Interviewer: The target is an NAD(P)-binding domain-containing protein from leotiomyceta.

Target sequence: MSNHVAFFGATGGVTNAILVHTLLAGMHATALVRTPSKLRKQLESQGLDSALLDSNLTMIEGNALDVASVKKTLLAHAQGSLPQYIVTGLGGSPALTFNWRHPGHIATLDNPTICETAARTLVTGLREIYAEQPALKAHKPLLTFISTTGVSRGPEDVPLAMRFLYHQSLAVPHKDKKAMENVYRGEMEKGQQESVFRNIVGIRPTLLAGTVSYTDAAGLEGVKVGTESKPALGYSIKRADVGHWVFENVISDKGKGKWEGEMVSLTS

Starting nanobody: EVQLQASGGGLVQAGGSLRLSCAASRSTYIIVIMGWYRQAPGKQRELVASISIGGITVYPDSVKGRFAISRDNAENTVYLQMNSLKPEDTAVYYCNTIQADKSLFWGQGTQVTVSS

Designer: All structures and binding outcomes here are computed predictions, not measurements.

Interviewer: The first trial makes Ile30→Arg and Lys102→Leu in the binder, numbered sequentially. Ile30 touches target Leu96; Lys102, in CDR3, hydrogen-bonds to target Thr148, Thr149, Tyr166 and His174. Does this raise, lower or preserve binding?

Designer: It lowers predicted binding. Arg30 only grazes target Ile106. Leu102 keeps a backbone hydrogen bond to target Leu208 but cannot make lysine's side-chain bonds, a plausible cost, though neither mutation is isolated.

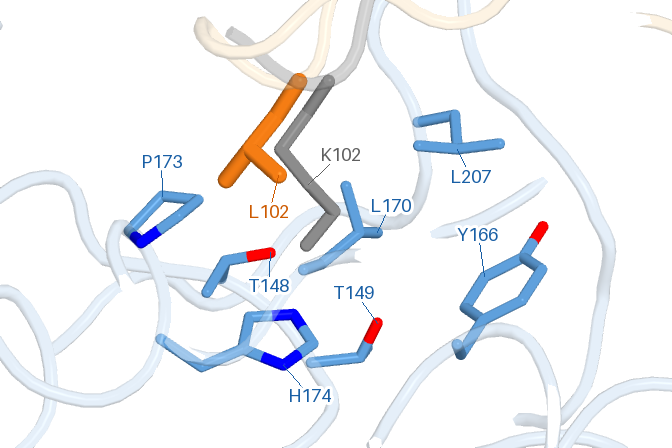
Lys102→Leu near target Thr148, Tyr166 and His174, with the old side chain gray, the new one orange and target residues blue. Throughout, dashed lines are the polar contacts of just the one model drawn; the text follows the consensus of the predictions, so the two can differ.

Interviewer: In CDR2, Ser52 brushes target Leu165 and Ser169, while Gly54 has no lasting contact. Are Ser52→Leu and Gly54→Glu likely to hurt the interaction?

Designer: Yes, they are predicted to hurt it. Leu52 packs against target Leu165, Gln168 and Ser169, and Glu54 against target Ile106. A carboxylate beside a hydrophobic side chain may offset the added packing.

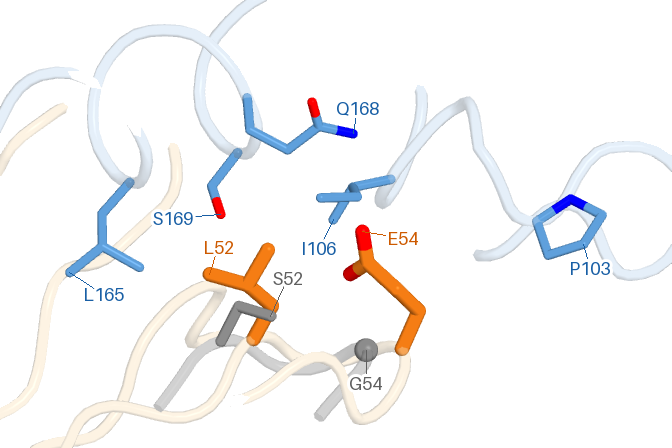
Ser52→Leu and Gly54→Glu near target Ile106, Leu165, Gln168 and Ser169.

Interviewer: Ser50 lightly touches target Met162 and Leu165, as Ala100 does target Leu170 and Pro173. With Ser50→Pro and Ala100→Ile, does the binder become less sticky?

Designer: No, stickier in the model, and this becomes the best design so far. Pro50 packs against target Met162 and Leu165, and Ile100 against target Leu109 and Pro173. Both probably fill hydrophobic space that the smaller residues leave open.

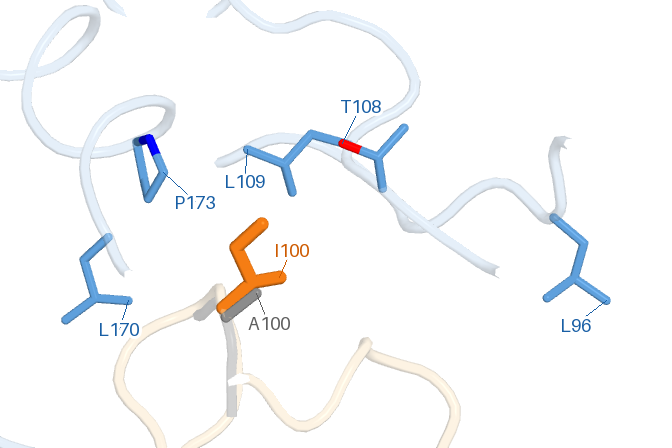
Ala100→Ile near target Leu109, Leu170 and Pro173.

Interviewer: Ile30, in CDR1, now rests on target Ala107, and Ile98, in CDR3, on target Leu207. How do Ile30→Arg and Ile98→Val alter recognition?

Designer: Predicted recognition improves, so both carry forward. Arg30 lies against target His105, and Val98 still reaches target Leu207. Binder Leu47 gains packing on target Tyr235, while binder Tyr37 and Asn96 lose their hydrogen bonds to it. The interface may settle more snugly, but neither mutation can take sole credit.

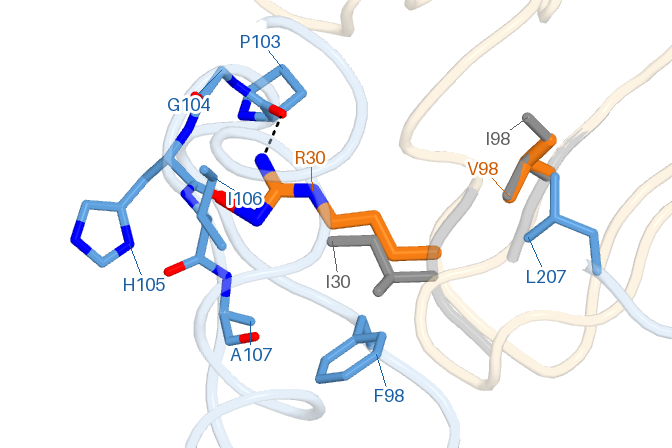
Ile30→Arg and Ile98→Val near target His105, Ala107 and Leu207.

Interviewer: Arg30 touches target His105, while Asp101 in CDR3 has no steady partner. Do Arg30→Lys and Asp101→Glu undermine the best design so far?

Designer: Yes, severely, according to the prediction. Lys30 finds no stable contact, Glu101 just reaches target Gly92, and binder Leu47 loses target Ala161 and Tyr235. Both charges are conserved, so side-chain shape probably matters at one or both positions.

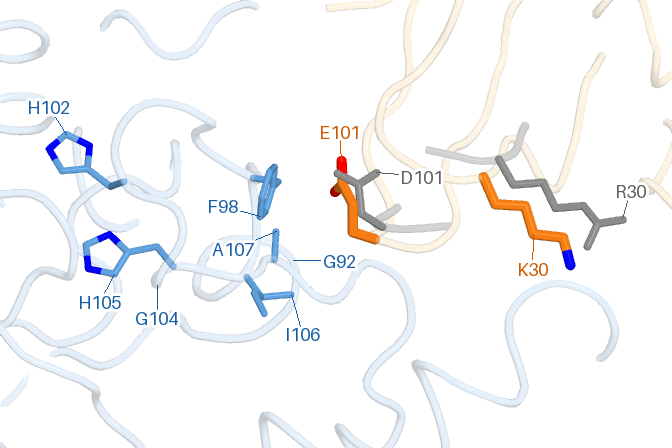
Arg30→Lys and Asp101→Glu near target Gly92 and His105.

Interviewer: Val58 in CDR2 grazes target Ala161. Would you expect Val58→Leu to destabilise the complex?

Designer: Yes, the modelled complex is less stable. Leu58 gains nothing, while binder Leu47 loses target Ala161 and Tyr235, and binder Ser52 loses target Leu165. The longer side chain may nudge its neighbours out of place.

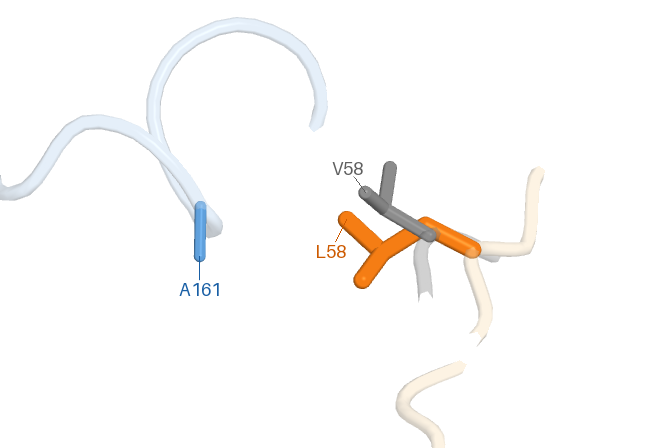
Val58→Leu near target Ala161.

Interviewer: Tyr29 in CDR1 packs against target Ser93 and Pro94. Does Tyr29→Ile strengthen, weaken or preserve binding?

Designer: It roughly preserves predicted binding, and Tyr29 stays. Ile29 keeps only target Pro94, suggesting that a nonpolar contact there is enough without an aromatic ring.

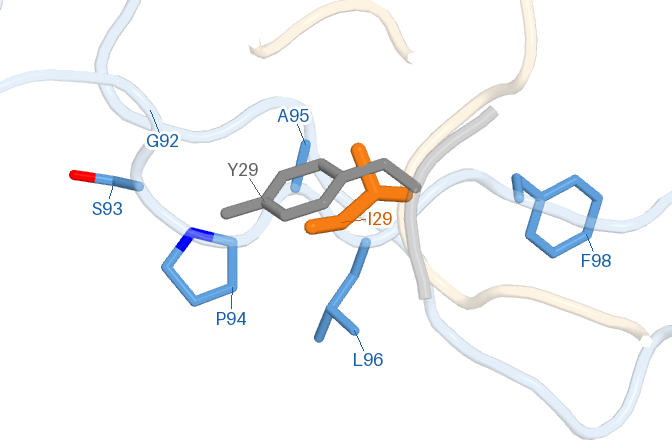
Tyr29→Ile near target Ser93 and Pro94.

Interviewer: Ile53 in CDR2 has no regular contact, and Lys102 still hydrogen-bonds to target Thr148, Thr149, Tyr166 and His174. Are Ile53→Met and Lys102→Leu likely to do harm?

Designer: Yes, the predicted interaction weakens. Met53 skims target His105. Leu102 packs against target Thr148, Leu170, Pro173 and Leu207 but gives up the side-chain hydrogen bonds. Both pairs containing this mutation fare worse, suggesting that the pocket needs lysine's polar tip.

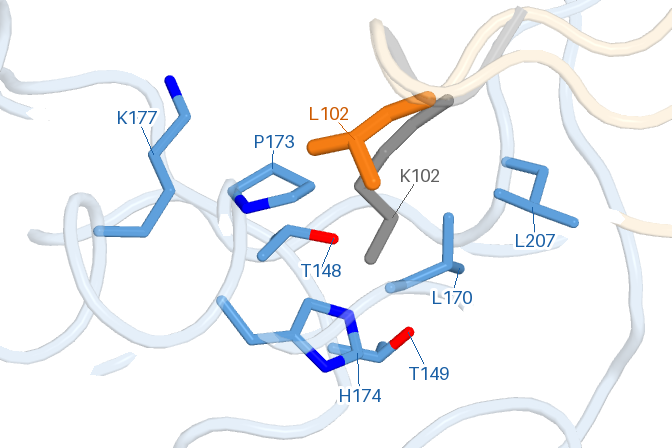
Lys102→Leu near target Thr148, Leu170, Pro173 and His174.

Interviewer: What about Arg30→Met, replacing the residue on target His105, with Ile53→Trp at that unengaged position? Is the binder less sticky?

Designer: Yes, it is predicted to be less sticky. Met30 loses target His105 and hardly meets target Ile106, where Trp53 now packs. The added aromatic contact may not make up for the arginine, or its bulk may itself be a problem.

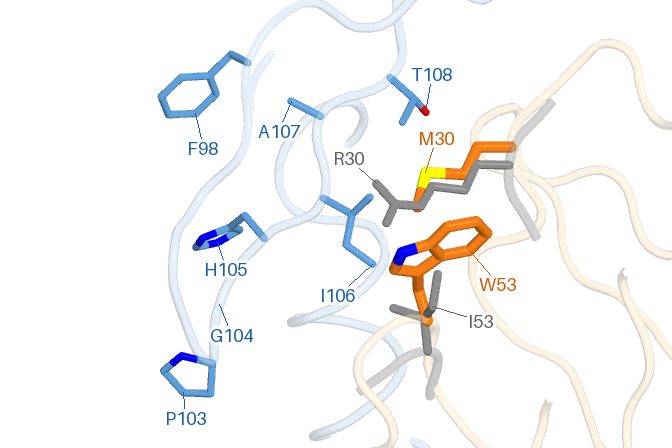
Arg30→Met and Ile53→Trp near target His105 and Ile106.

Interviewer: Thr28 in CDR1 makes no consistent contact. How does Thr28→Arg affect recognition?

Designer: Computed recognition is about unchanged, so Thr28 remains. Arg28 lies against target Pro94, but this is probably a peripheral contact that adds little.

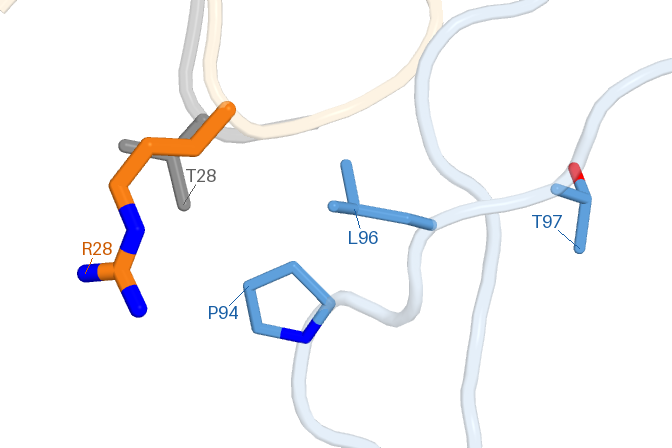
Thr28→Arg near target Pro94.

Interviewer: Pro50 sits on target Met162 and Leu165, and Asp101 has no steady partner. Do Pro50→Ala and Asp101→Leu undermine what already works?

Designer: Yes, predicted binding falls sharply. Ala50 keeps only target Met162, Leu101 meets target Gly92 and Leu109, and binder Leu47 loses target Ala161 and Tyr235. The hydrogen bonds to target Tyr235 return, apparently without compensating. Either mutation could be responsible.

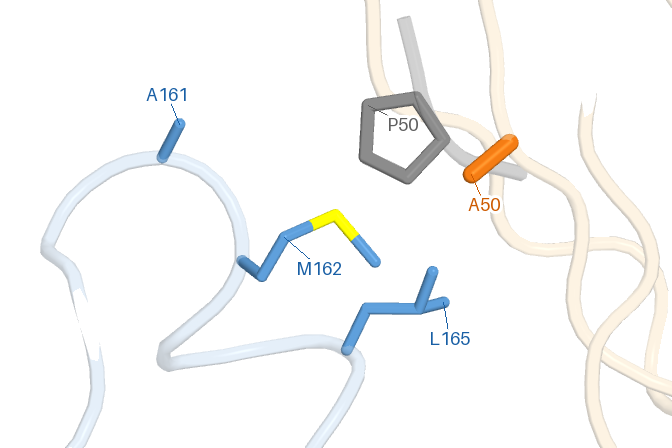
Pro50→Ala near target Met162 and Leu165.

Interviewer: Would Pro50→Ser alone, restoring the original residue beside target Met162 and Leu165, destabilise the complex?

Designer: Yes, the complex is predicted to lose stability. Ser50 holds only target Met162, and binder Leu47 again loses its packing on target Ala161 and Tyr235. This isolates a benefit of proline, whose rigid, nonpolar ring probably fits the patch and helps position Leu47.

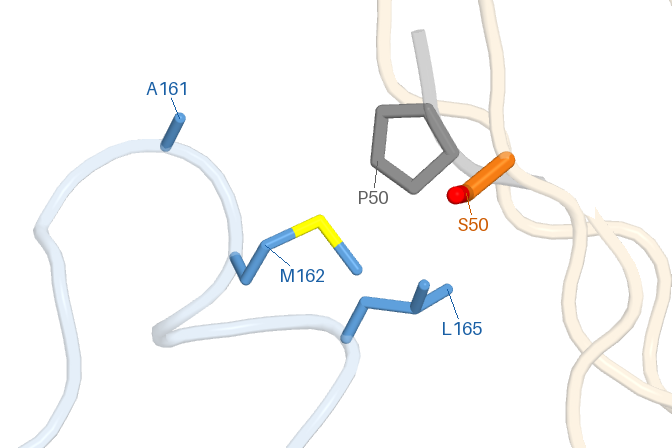
Pro50→Ser near target Met162 and Leu165.

Interviewer: At that same contact with target Met162 and Leu165, does Pro50→Asp raise, lower or preserve binding?

Designer: It greatly lowers predicted binding. The binder adopts a different pose, with Asp50 forming a salt bridge to target Lys72. Burying a charge against the original hydrophobic patch is probably too costly.

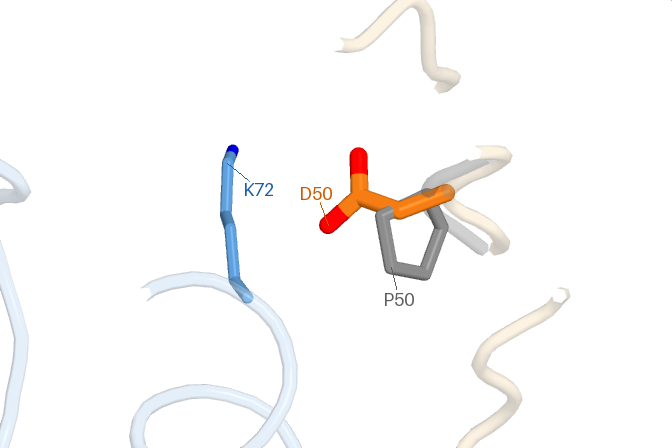
Pro50→Asp near target Lys72, with the old binder laid onto the new pose.

Interviewer: Asp101 has no lasting target contact. Is Asp101→Leu by itself likely to hurt?

Designer: Yes, the predicted loss is large. Leu101 packs against target Gly92, and the pose shifts. Contacts don't explain aspartate's value. Since glutamate also appears in a much poorer design, the short acidic side chain may help shape CDR3.

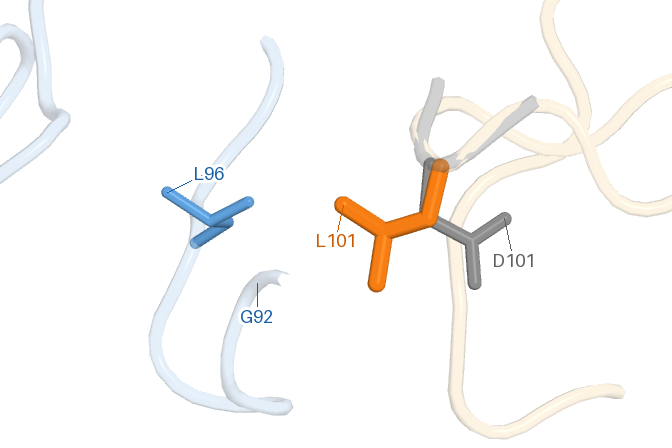
Asp101→Leu near target Gly92 and Leu96.

Interviewer: Arg30 rests on target His105, and Val58 brushes target Ala161. With Arg30→Ile and Val58→Asp, is the binder less sticky?

Designer: Yes, far less sticky in the model. Ile30 packs against target Leu96 and Ala107, Asp58 has no steady contact, and binder Lys102 loses its packing on target His174. A charge near the hydrophobic patch may be costly, though removing arginine could contribute too.

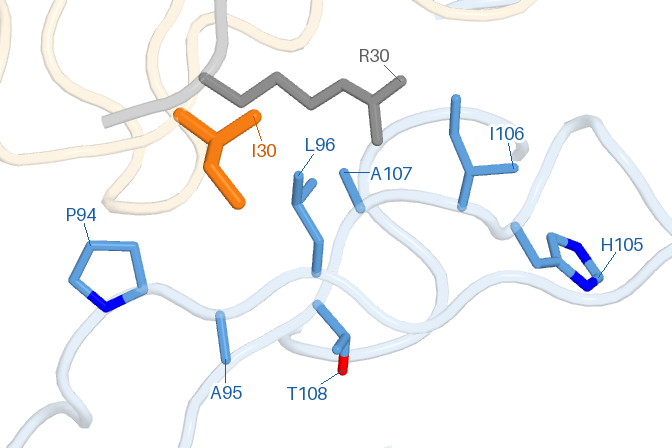
Arg30→Ile near target Leu96, His105 and Ala107.

Interviewer: Gly54 makes no steady contact. How does Gly54→Lys change recognition?

Designer: Predicted recognition improves, and the mutation is kept. Lys54 only grazes target Gln168, but binder Tyr29 gains a hydrogen bond to the backbone of target Gly92, Arg30 pairs backbone to backbone with target Ala107, and Ile100 regains target Leu109. The benefit may be indirect, through how the loops sit. Glutamate here, paired with Ser52→Leu, goes the other way.

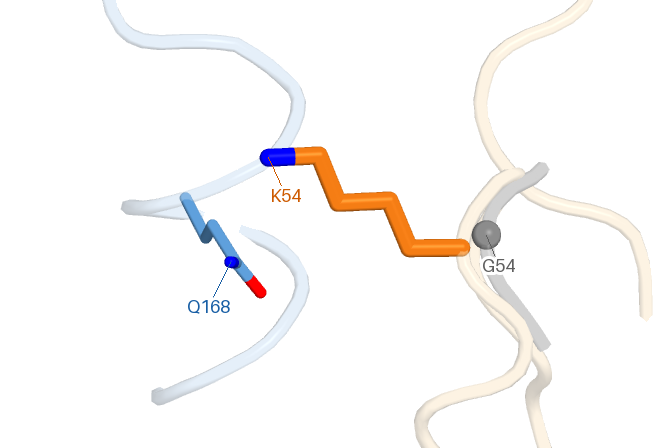
Gly54→Lys near target Gln168.

Interviewer: Which design is best overall?

Designer: That one, carrying Ile30→Arg, Ser50→Pro, Gly54→Lys, Ile98→Val and Ala100→Ile. It is predicted to bind far better than the start, with a confidently modelled interface.

Final sequence: EVQLQASGGGLVQAGGSLRLSCAASRSTYRIVIMGWYRQAPGKQRELVAPISIKGITVYPDSVKGRFAISRDNAENTVYLQMNSLKPEDTAVYYCNTVQIDKSLFWGQGTQVTVSS

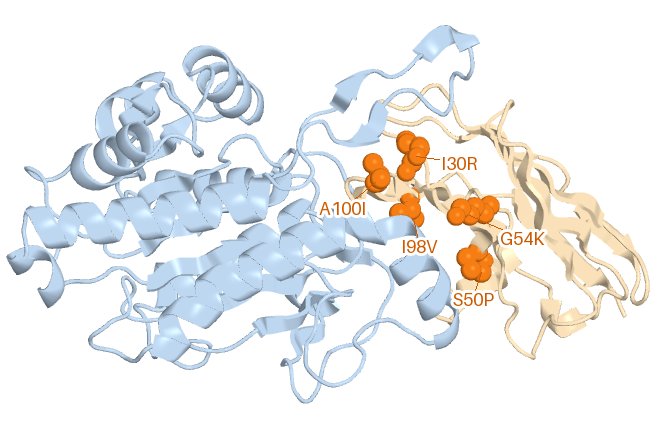
The whole final complex, with the target pale blue, the binder pale orange and side chains that differ from the start as orange spheres.

Interviewer: What does this target want from a binder?

Designer: The predictions favor a polar anchor surrounded by well-fitted nonpolar residues. In CDR3, Lys102 hydrogen-bonds to target Thr148, Thr149, Tyr166 and His174, and Ser103 to target Arg239, while the backbones of Lys102 and Leu104 pair with target Leu208. Binder Val98 and Leu104 cover target Leu207, and Ile100 covers target Leu109 and Pro173.

The target patch from Ala161 to Leu165 suits nonpolar side chains at binder positions 33, 47 and 56, and especially proline at 50. Binder Tyr37 and Leu47 pack against target Tyr235. The predictions also favor lysine at 54 and, less certainly, arginine at 30, while positions 28 and 29 tolerate the substitutions tried.

They argue against a charge at 50, leucine or aspartate at 58, leucine at 102, and replacing Asp101 merely because it lacks a target contact. An added contact can leave predicted binding unchanged, or accompany a loss when the surrounding fit is disturbed.